Side-chain requirements of a nanobody designed against a DUF4160 protein

The target was a DUF4160 domain-containing protein from Cyanophyceae, the cyanobacteria. Its site comprised a β-strand, the loops on either side of it and an adjoining helical surface.

Target sequence: MPLVLKDQKRNLYVYIYPNDHEPSHVHVFVGRKKSWDQGNIKISLGDNENAPEIIIVDPNIETKLIKEALLLIANNQDLLLEKWRSIHDKKEMDDGGSDG

Starting nanobody sequence: QVQLVESGGGLVQAGGSLRLSCAASGSISNWLLLGWYRQAPGKERELVAAIFRGEPPTYADSVKGRFTISRDNAKNTVYLQMNSLKPEDTAVYYCNFMLLIDPGGPYEYKSYWGKGTPVTVSS

A model of the two together, with the target as the first chain:
Amino acid sequence: MPLVLKDQKRNLYVYIYPNDHEPSHVHVFVGRKKSWDQGNIKISLGDNENAPEIIIVDPNIETKLIKEALLLIANNQDLLLEKWRSIHDKKEMDDGGSDG
Amino acid sequence: QVQLVESGGGLVQAGGSLRLSCAASGSISNWLLLGWYRQAPGKERELVAAIFRGEPPTYADSVKGRFTISRDNAKNTVYLQMNSLKPEDTAVYYCNFMLLIDPGGPYEYKSYWGKGTPVTVSS
């Protein structure tokens, strides 16, 4: 469900989870995610002034794939930040005020 | 804690060359990535060149054939040789080292950044 970007040639799939918290980040999988405990690469999205950064790499992921994942995120930073905000900003409207 | 000290930036005419250096204050033996980013006014910070552990160097398409990243194994220093410079290469250049901080579990990394060194390429 939270798949936001894919690179089929490199078999990389990028997810944003609705329940994750700041700082803005993605999870990159080798192959589509099939289980919640599948190994992945956690990459911060940065912002207009900061580049994406690798945060966590699960065991047994080849360095070549880590490189390709970081490059994929960096090349799509603006899109992914927009998707992060779209997924997470809807929860900010609970202020209790309404006209009636 | 690792501090990064950049040098080599400045003003240069189009077609010229500069060599940037980034020296680390301590050991970087647990590195994953040693690299250079740049940020022009009004633009996002972008990767220019990087060395990932065990991989050949990676370059942004806009600099391939003109820029060369290298490192001195003994000095904890990374270089960026910039040849055939163009006005669009004008930016503040930042070095970035990503180092492993916990080898025993999920591998967590910490990024260290230099303060940036300005490069201006005049036409």
């Amino acid at each position: 469900m939270p798949l936001v970007l894919k690179d089929q040639k490199r078999n990389l799939y990028v997810y944003i989870y609705p329940n994750d918290h700041e700082p803005s980040h993605v999870h990159v999988f080798v192959g589509r995610k099939k289980s919640w405990d599948q190994g992945n690469i956690k990459i911060s999205l940065g912002d207009n002034e900061n580049a994406p950064e690798i945060i966590i790499v699960d065991p047994n992921i080849e360095t070549k794939l880590i490189k390709e994942a970081l490059l994929l995120i960096a090349n799509n930073q603006d899109l992914l930040l927009e998707k992060w905000r779209s997924i997470h900003d809807k929860k900010e409207m609970d202020d209790g005020g309404s006209d009636g | 804690q690792v501090q990064l000290v950049e040098s080599g930036g400045g003003l240069v005419q189009a077609g010229g060359s500069l060599r940037l250096s980034c020296a680390a204050s301590g050991s970087i033996s647990n590195w994953l990535l040693l690299g250079w980013y740049r940020q022009a006014p009004g633009k996002e910070r972008e990767l220019v060149a990087a060395i990932f552990r065990g991989e050949p160097p990676t370059y942004a398409d806009s600099v391939k054939g003109r820029f060369t990243i290298s490192r001195d194994n003994a000095k904890n220093t990374v270089y960026l040789q910039m040849n055939s410079l163009k006005p669009e290469d004008t930016a503040v250049y930042y070095c970035n080292f990503m180092l492993l901080i916990d080898p025993g579990g999920p591998y967590e990394y910490k990024s260290y950044w230099g303060k940036g060194t300005p490069v201006t390429v005049s036409s």

All structures described here were models, and all outcomes were predicted from them rather than measured. Residues were numbered sequentially along each chain, without an antibody scheme.

At the start, Y107 and Y109 in the binder's CDR3 paired through their backbones with the target strand, E53 to V57. In CDR2, F52, E55 and T58 lay against the helical surface, where E55 formed a salt bridge with target K67. Framework residues Y37, Q39 and W113 met target A51, N48 and E53, respectively. Each step mutated the best binder so far, termed the parent, and was compared with it.

Step 1 combined R53H in CDR2 with Y109D in CDR3. R53 had only grazed target T63, whereas Y109 had shared a backbone hydrogen bond with target I55 and rested against V57. The variant ranked worse and could not be placed reliably on the target. A carboxylate may have suited the hydrophobic strand poorly, but the two mutations were not tested separately.

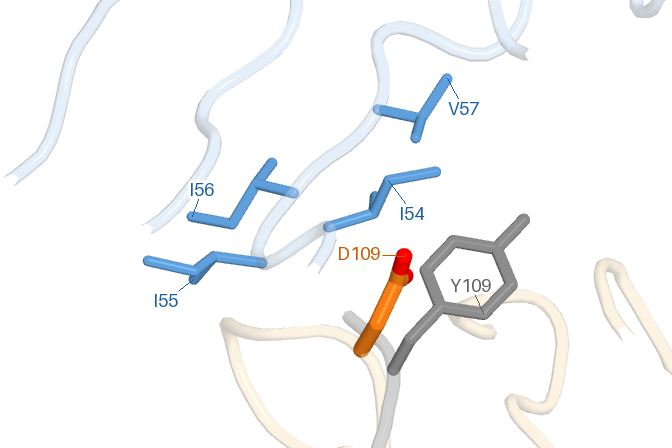
Y109D is shown beside target I54, I55, I56 and V57, with the old side chain in gray, the new one in orange and target residues in blue. Here and below, any dashes link polar atoms that lie close in one sampled model; the discussion ignores those that don't recur across predictions.

Step 2 made Y109L alone, exchanging the ring that lay on target V57 for a branched aliphatic group. This was predicted to diminish binding, and the model settled on no clear arrangement. Hydrophobicity by itself apparently could not replace the tyrosine.

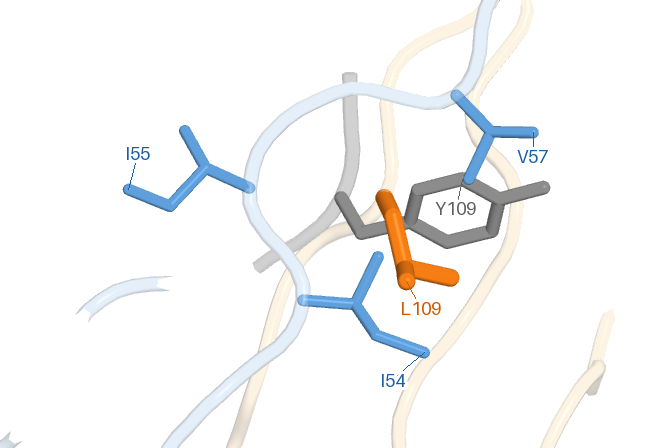
Y109L is overlaid on the parent's pose, with target I54, I55 and V57.

In step 3, L32F enlarged a CDR1 residue that had made glancing contact with target I54, T63 and I66. The mutation was expected to hurt. No dependable binding geometry emerged, so crowding between strand and helix remained only a possible explanation.

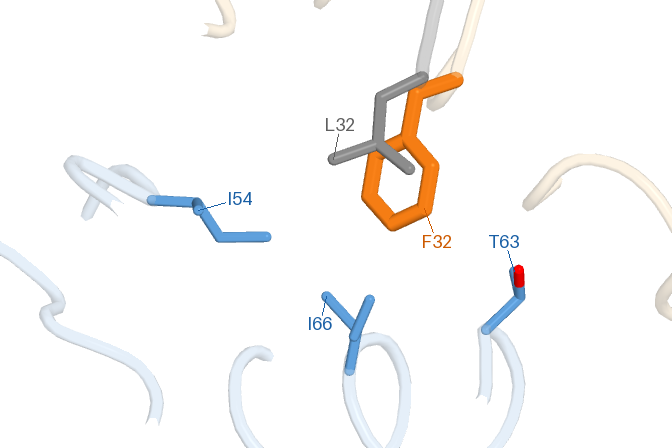
L32F is shown with target I54, T63 and I66.

Step 4 introduced Y109I at the position that paired with target I55 and covered V57. It ranked worse than the parent, with an uncertain placement. Isoleucine generally favors strands, but it may have lacked the reach and flat surface of the ring.

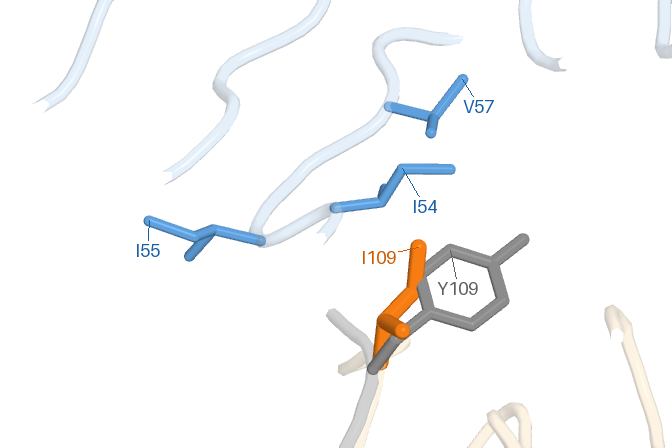
Y109I is superimposed on the parent's pose beside target I54, I55 and V57.

Step 5 paired L33H in CDR1 with S111H in CDR3, replacing residues that had lightly brushed target L70 and E53, respectively. Together they were predicted to destabilize the complex. Without a trustworthy structure, the loss could not be traced to either histidine, and the starting design remained the parent.

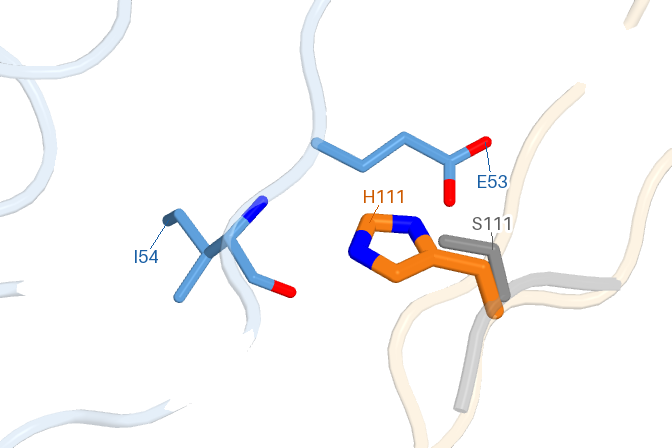
S111H is laid onto the parent's pose near target E53 and I54.

In step 6, M98Q put an amide in place of a CDR3 methionine that had leaned on target E53 and I54. The variant ranked far better and became the parent. Q98 kept the contact with E53 and formed a hydrogen bond to the backbone of I54, while binder L32 and Y109 both gained packing against that isoleucine. Glutamine is about as long as methionine but can satisfy an exposed backbone polar group, which probably anchored the strand and seated the neighboring side chains more closely.

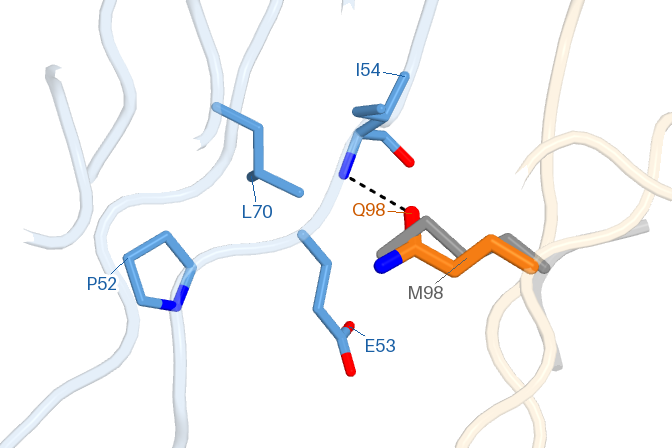
M98Q is shown with target P52, E53, I54 and L70.

Step 7 used L32V to shorten the leucine that now rested on target I54. Predicted binding diminished sharply, and the binder's position became uncertain. Valine, one carbon smaller, may have been unable to reach the same hydrophobic surface.

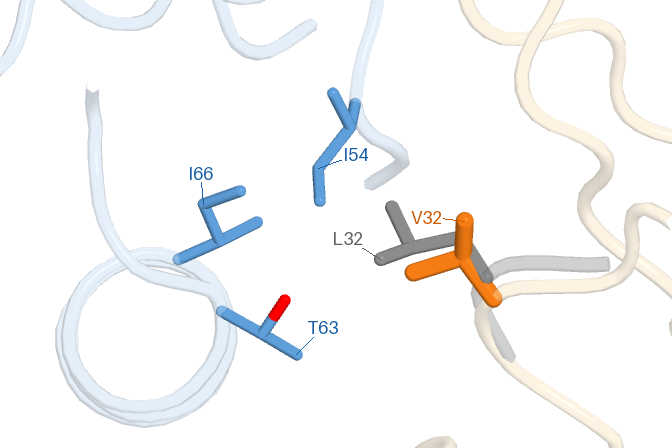
L32V appears alongside target I54, T63 and I66.

The mutation in step 8, F52W, enlarged the CDR2 ring lying against target K67 and L70. It was expected to hurt considerably. Although no reliable complex was obtained, the result suggested that an indole fitted poorly where the phenyl ring had met the helix.

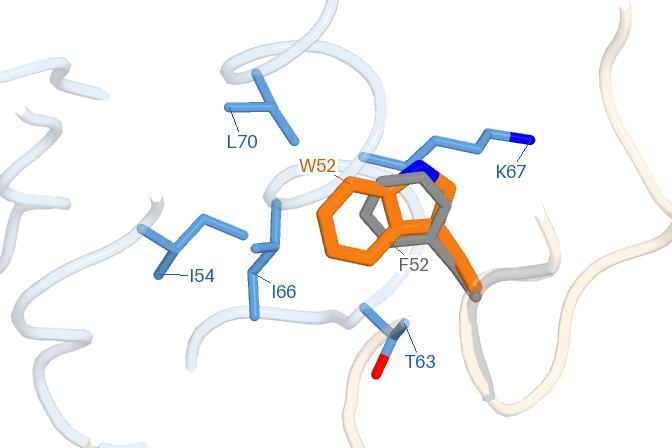
F52W is overlaid on the parent's pose, with target I54, T63, I66, K67 and L70.

Step 9 made Y107R in CDR3, where the tyrosine's only steady contact had been a backbone hydrogen bond with target V57. The mutation was predicted to stabilize the complex and was carried forward. R107 preserved that bond, lay against V57 and added hydrogen bonds to the backbone of target D58 and I61, although binder P106 lost its contact with target I56. Arginine plausibly served two purposes, its aliphatic stem covering the valine and its guanidinium group reaching carbonyls in the loop beyond the strand.

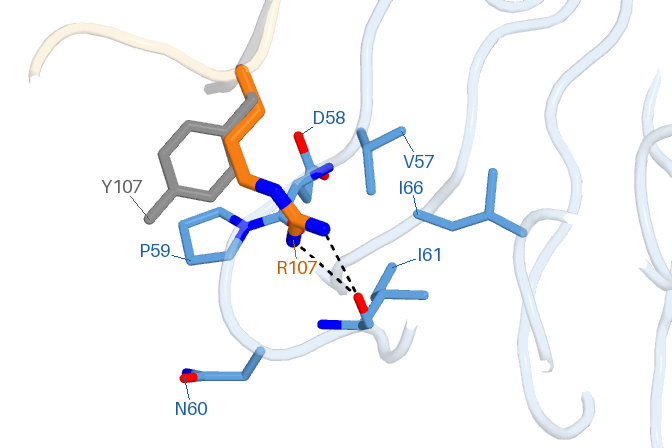
Y107R is shown with target V57, D58, P59, N60, I61 and I66.

Step 10 combined R53K with G105P. Binder R53 had been at the fringe of target T63, and G105 in CDR3 had no consistent partner. The pair ranked better, and both mutations entered the parent. K53 remained marginal, while P105 settled against target P59 and binder P106 regained target I56. Proline may have stiffened the loop while adding nonpolar contact, but its contribution could not be separated from that of the lysine.

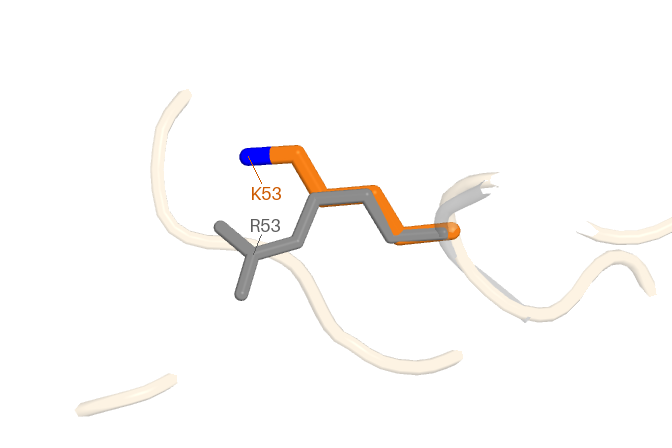
R53K is shown with no target residue near enough to be drawn.

In step 11, Y109S removed the ring that by then contacted target I54 and V57. This was predicted to diminish binding. Serine kept the backbone pairing with target I55, touched I54 and I55, and hydrogen-bonded to the I54 backbone, while binder W113 gained packing on target E53. However, neither S109 nor R107 now packed against target V57, and R107 lost its bonds to target D58 and I61. The tyrosine therefore seemed to support the nearby arginine as well as making its own contacts.

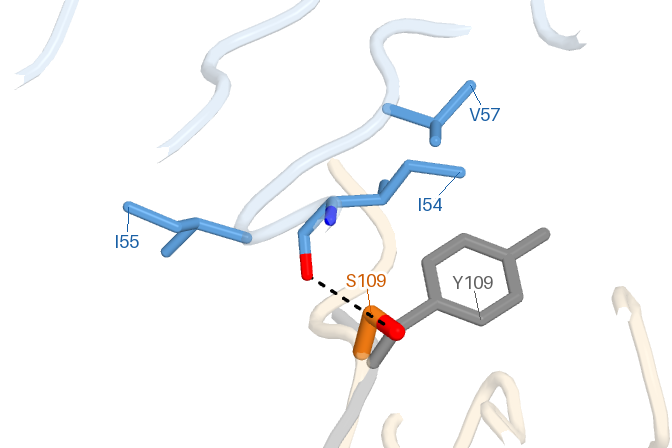
Y109S is shown beside target I54, I55 and V57.

Step 12 tested Q98Y, replacing the glutamine that lay on target E53 and bonded to the backbone of I54. The variant ranked far worse. It adopted a different pose, with Y98 against K67 and L71 of the target helix. The bulky ring probably could neither fit the glutamine's space nor reproduce its hydrogen bond.

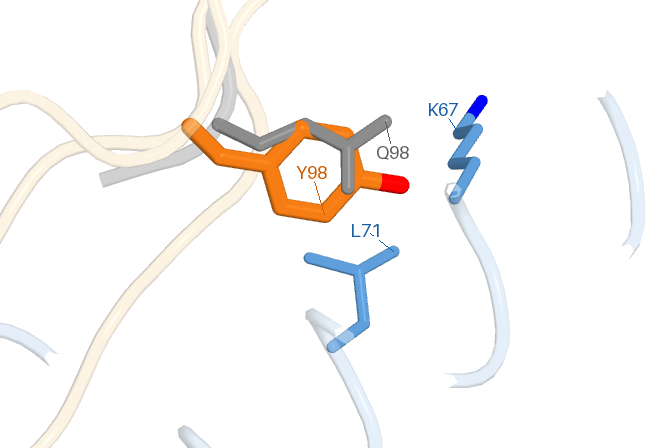
Q98Y is shown with target K67 and L71, the parent having been laid onto the new pose.

In step 13, R107V shortened the side chain that covered target V57 and reached the backbone of D58 and I61. A large destabilization of the complex was predicted. Valine retained only the backbone bond with V57, and binder Q39 lost a hydrogen bond that it made to target E49 in the parent. As with the original tyrosine, strand pairing alone appeared to offer less than arginine's additional reach into the loop.

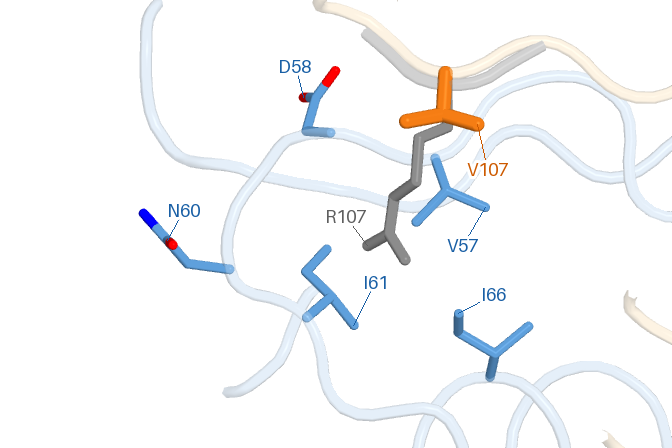
R107V appears with target V57, D58, N60, I61 and I66.

Step 14 joined T58Y, at a CDR2 residue resting on target L71, with Y109L, at the tyrosine covering target I54 and V57. The combination was expected to hurt. Y58 still met L71, but L109 kept only its backbone bond with target I55. Binder L32 also lost target I54 and I66, and binder Q39 lost target E49. This agreed with the earlier result for Y109L alone, leaving the effect of T58Y unresolved.

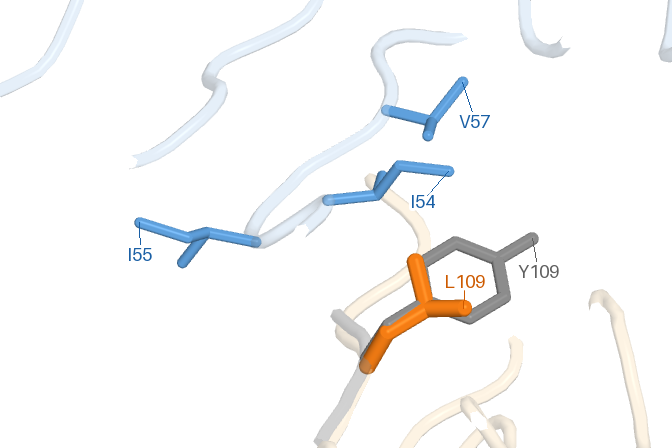
Y109L is shown with target I54, I55 and V57.

Step 15 introduced F52Y and P106V, where the phenylalanine had contacted target K67 and L70 and the proline target I56. The variant ranked far worse and yielded no convincing arrangement. A hydroxyl near a nonpolar patch or a more flexible CDR3 could each have been responsible.

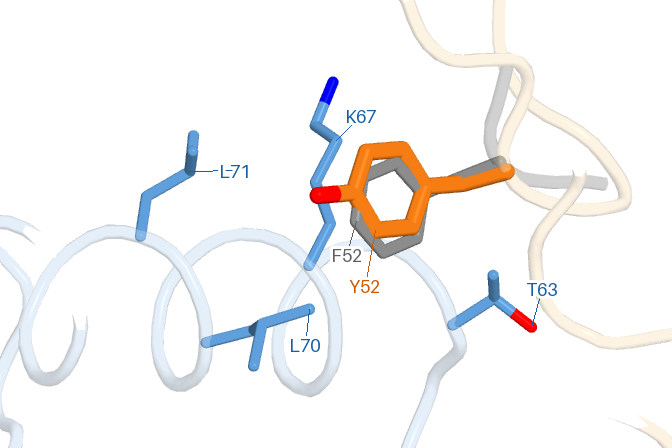
F52Y is shown near target T63, K67, L70 and L71.

In step 16, L32I altered the leucine lying on target I54 and I66, and F52N replaced the ring on target K67 and L70. Binding was predicted to diminish greatly, and the complex was poorly defined. Altered branching and the loss of aromatic surface may both have disturbed hydrophobic packing, though neither was isolated.

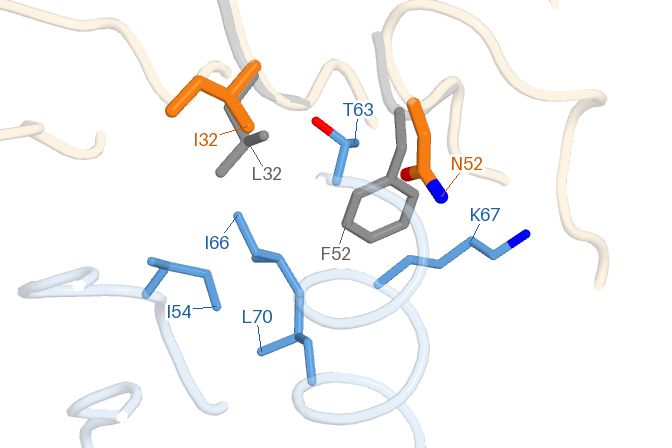
L32I and F52N are overlaid on the parent's pose, with target I54, T63, I66, K67 and L70.

Step 17 made S111A, removing the hydroxyl from a serine that touched and hydrogen-bonded to target E53. The ranking was essentially unchanged, and the parent was retained. Alanine kept the packing without the bond, suggesting that this polar contact added little.

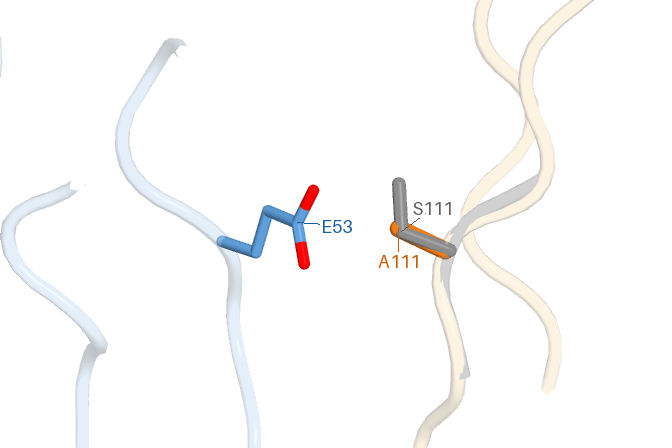
S111A is shown next to target E53.

In step 18, G104S added a side chain at a CDR3 position with no persistent target contact. The mutation was predicted to destabilize the complex. Serine found no partner either, and the bond between binder Q39 and target E49 disappeared. Local contacts did not explain the result, although the loop may have needed glycine's conformational freedom.

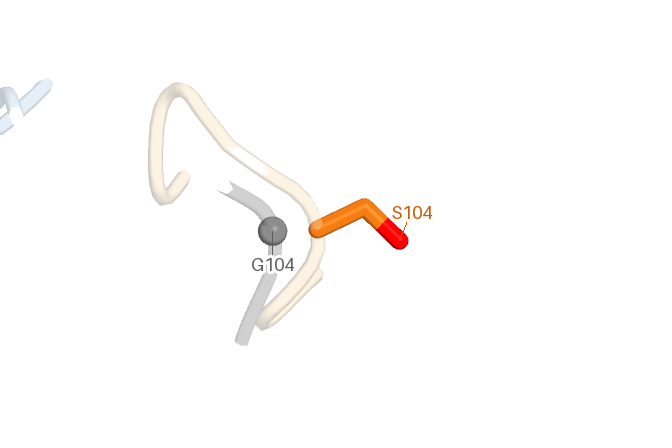
G104S is shown with no target residue close enough to include.

The best design overall was the product of step 10. It carried R53K, M98Q, G105P and Y107R, ranked far better than the starting nanobody and had a confidently modeled interface.

Final nanobody sequence: QVQLVESGGGLVQAGGSLRLSCAASGSISNWLLLGWYRQAPGKERELVAAIFKGEPPTYADSVKGRFTISRDNAKNTVYLQMNSLKPEDTAVYYCNFQLLIDPGPPREYKSYWGKGTPVTVSS

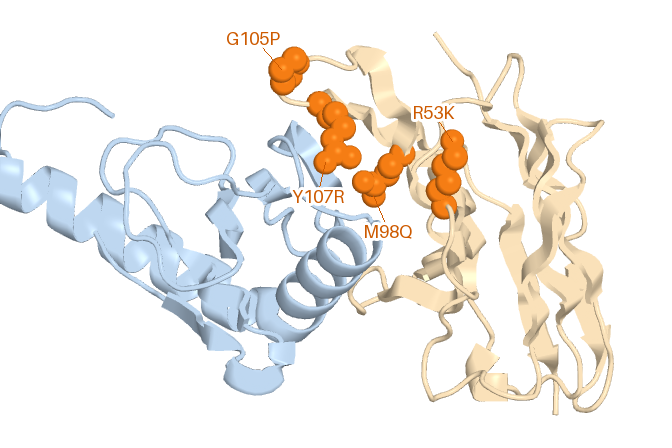
The whole final complex is shown with the target in pale blue, the binder in pale orange and side chains differing from the start as orange spheres.

Taken together, the predictions favored a binder that paired with the target strand, covered its hydrophobic side chains and supplied hydrogen bonds to exposed backbone. In CDR3, this meant glutamine at 98 for the backbone of target I54, arginine at 107 for the loop at target D58 and I61, and tyrosine at 109 over target I54 and V57. Toward the helix, the preferred binder residues were leucine at 32, against target I54 and I66, and phenylalanine at 52, against target K67 and L70. Proline at 105 and lysine at 53 were favored as a pair, whereas the hydroxyl at 111 appeared dispensable. The predictions argued against aliphatic or small polar residues at 109, a bulky ring at 98, a short nonpolar side chain at 107, resizing L32, enlarging F52 and replacing G104 with serine.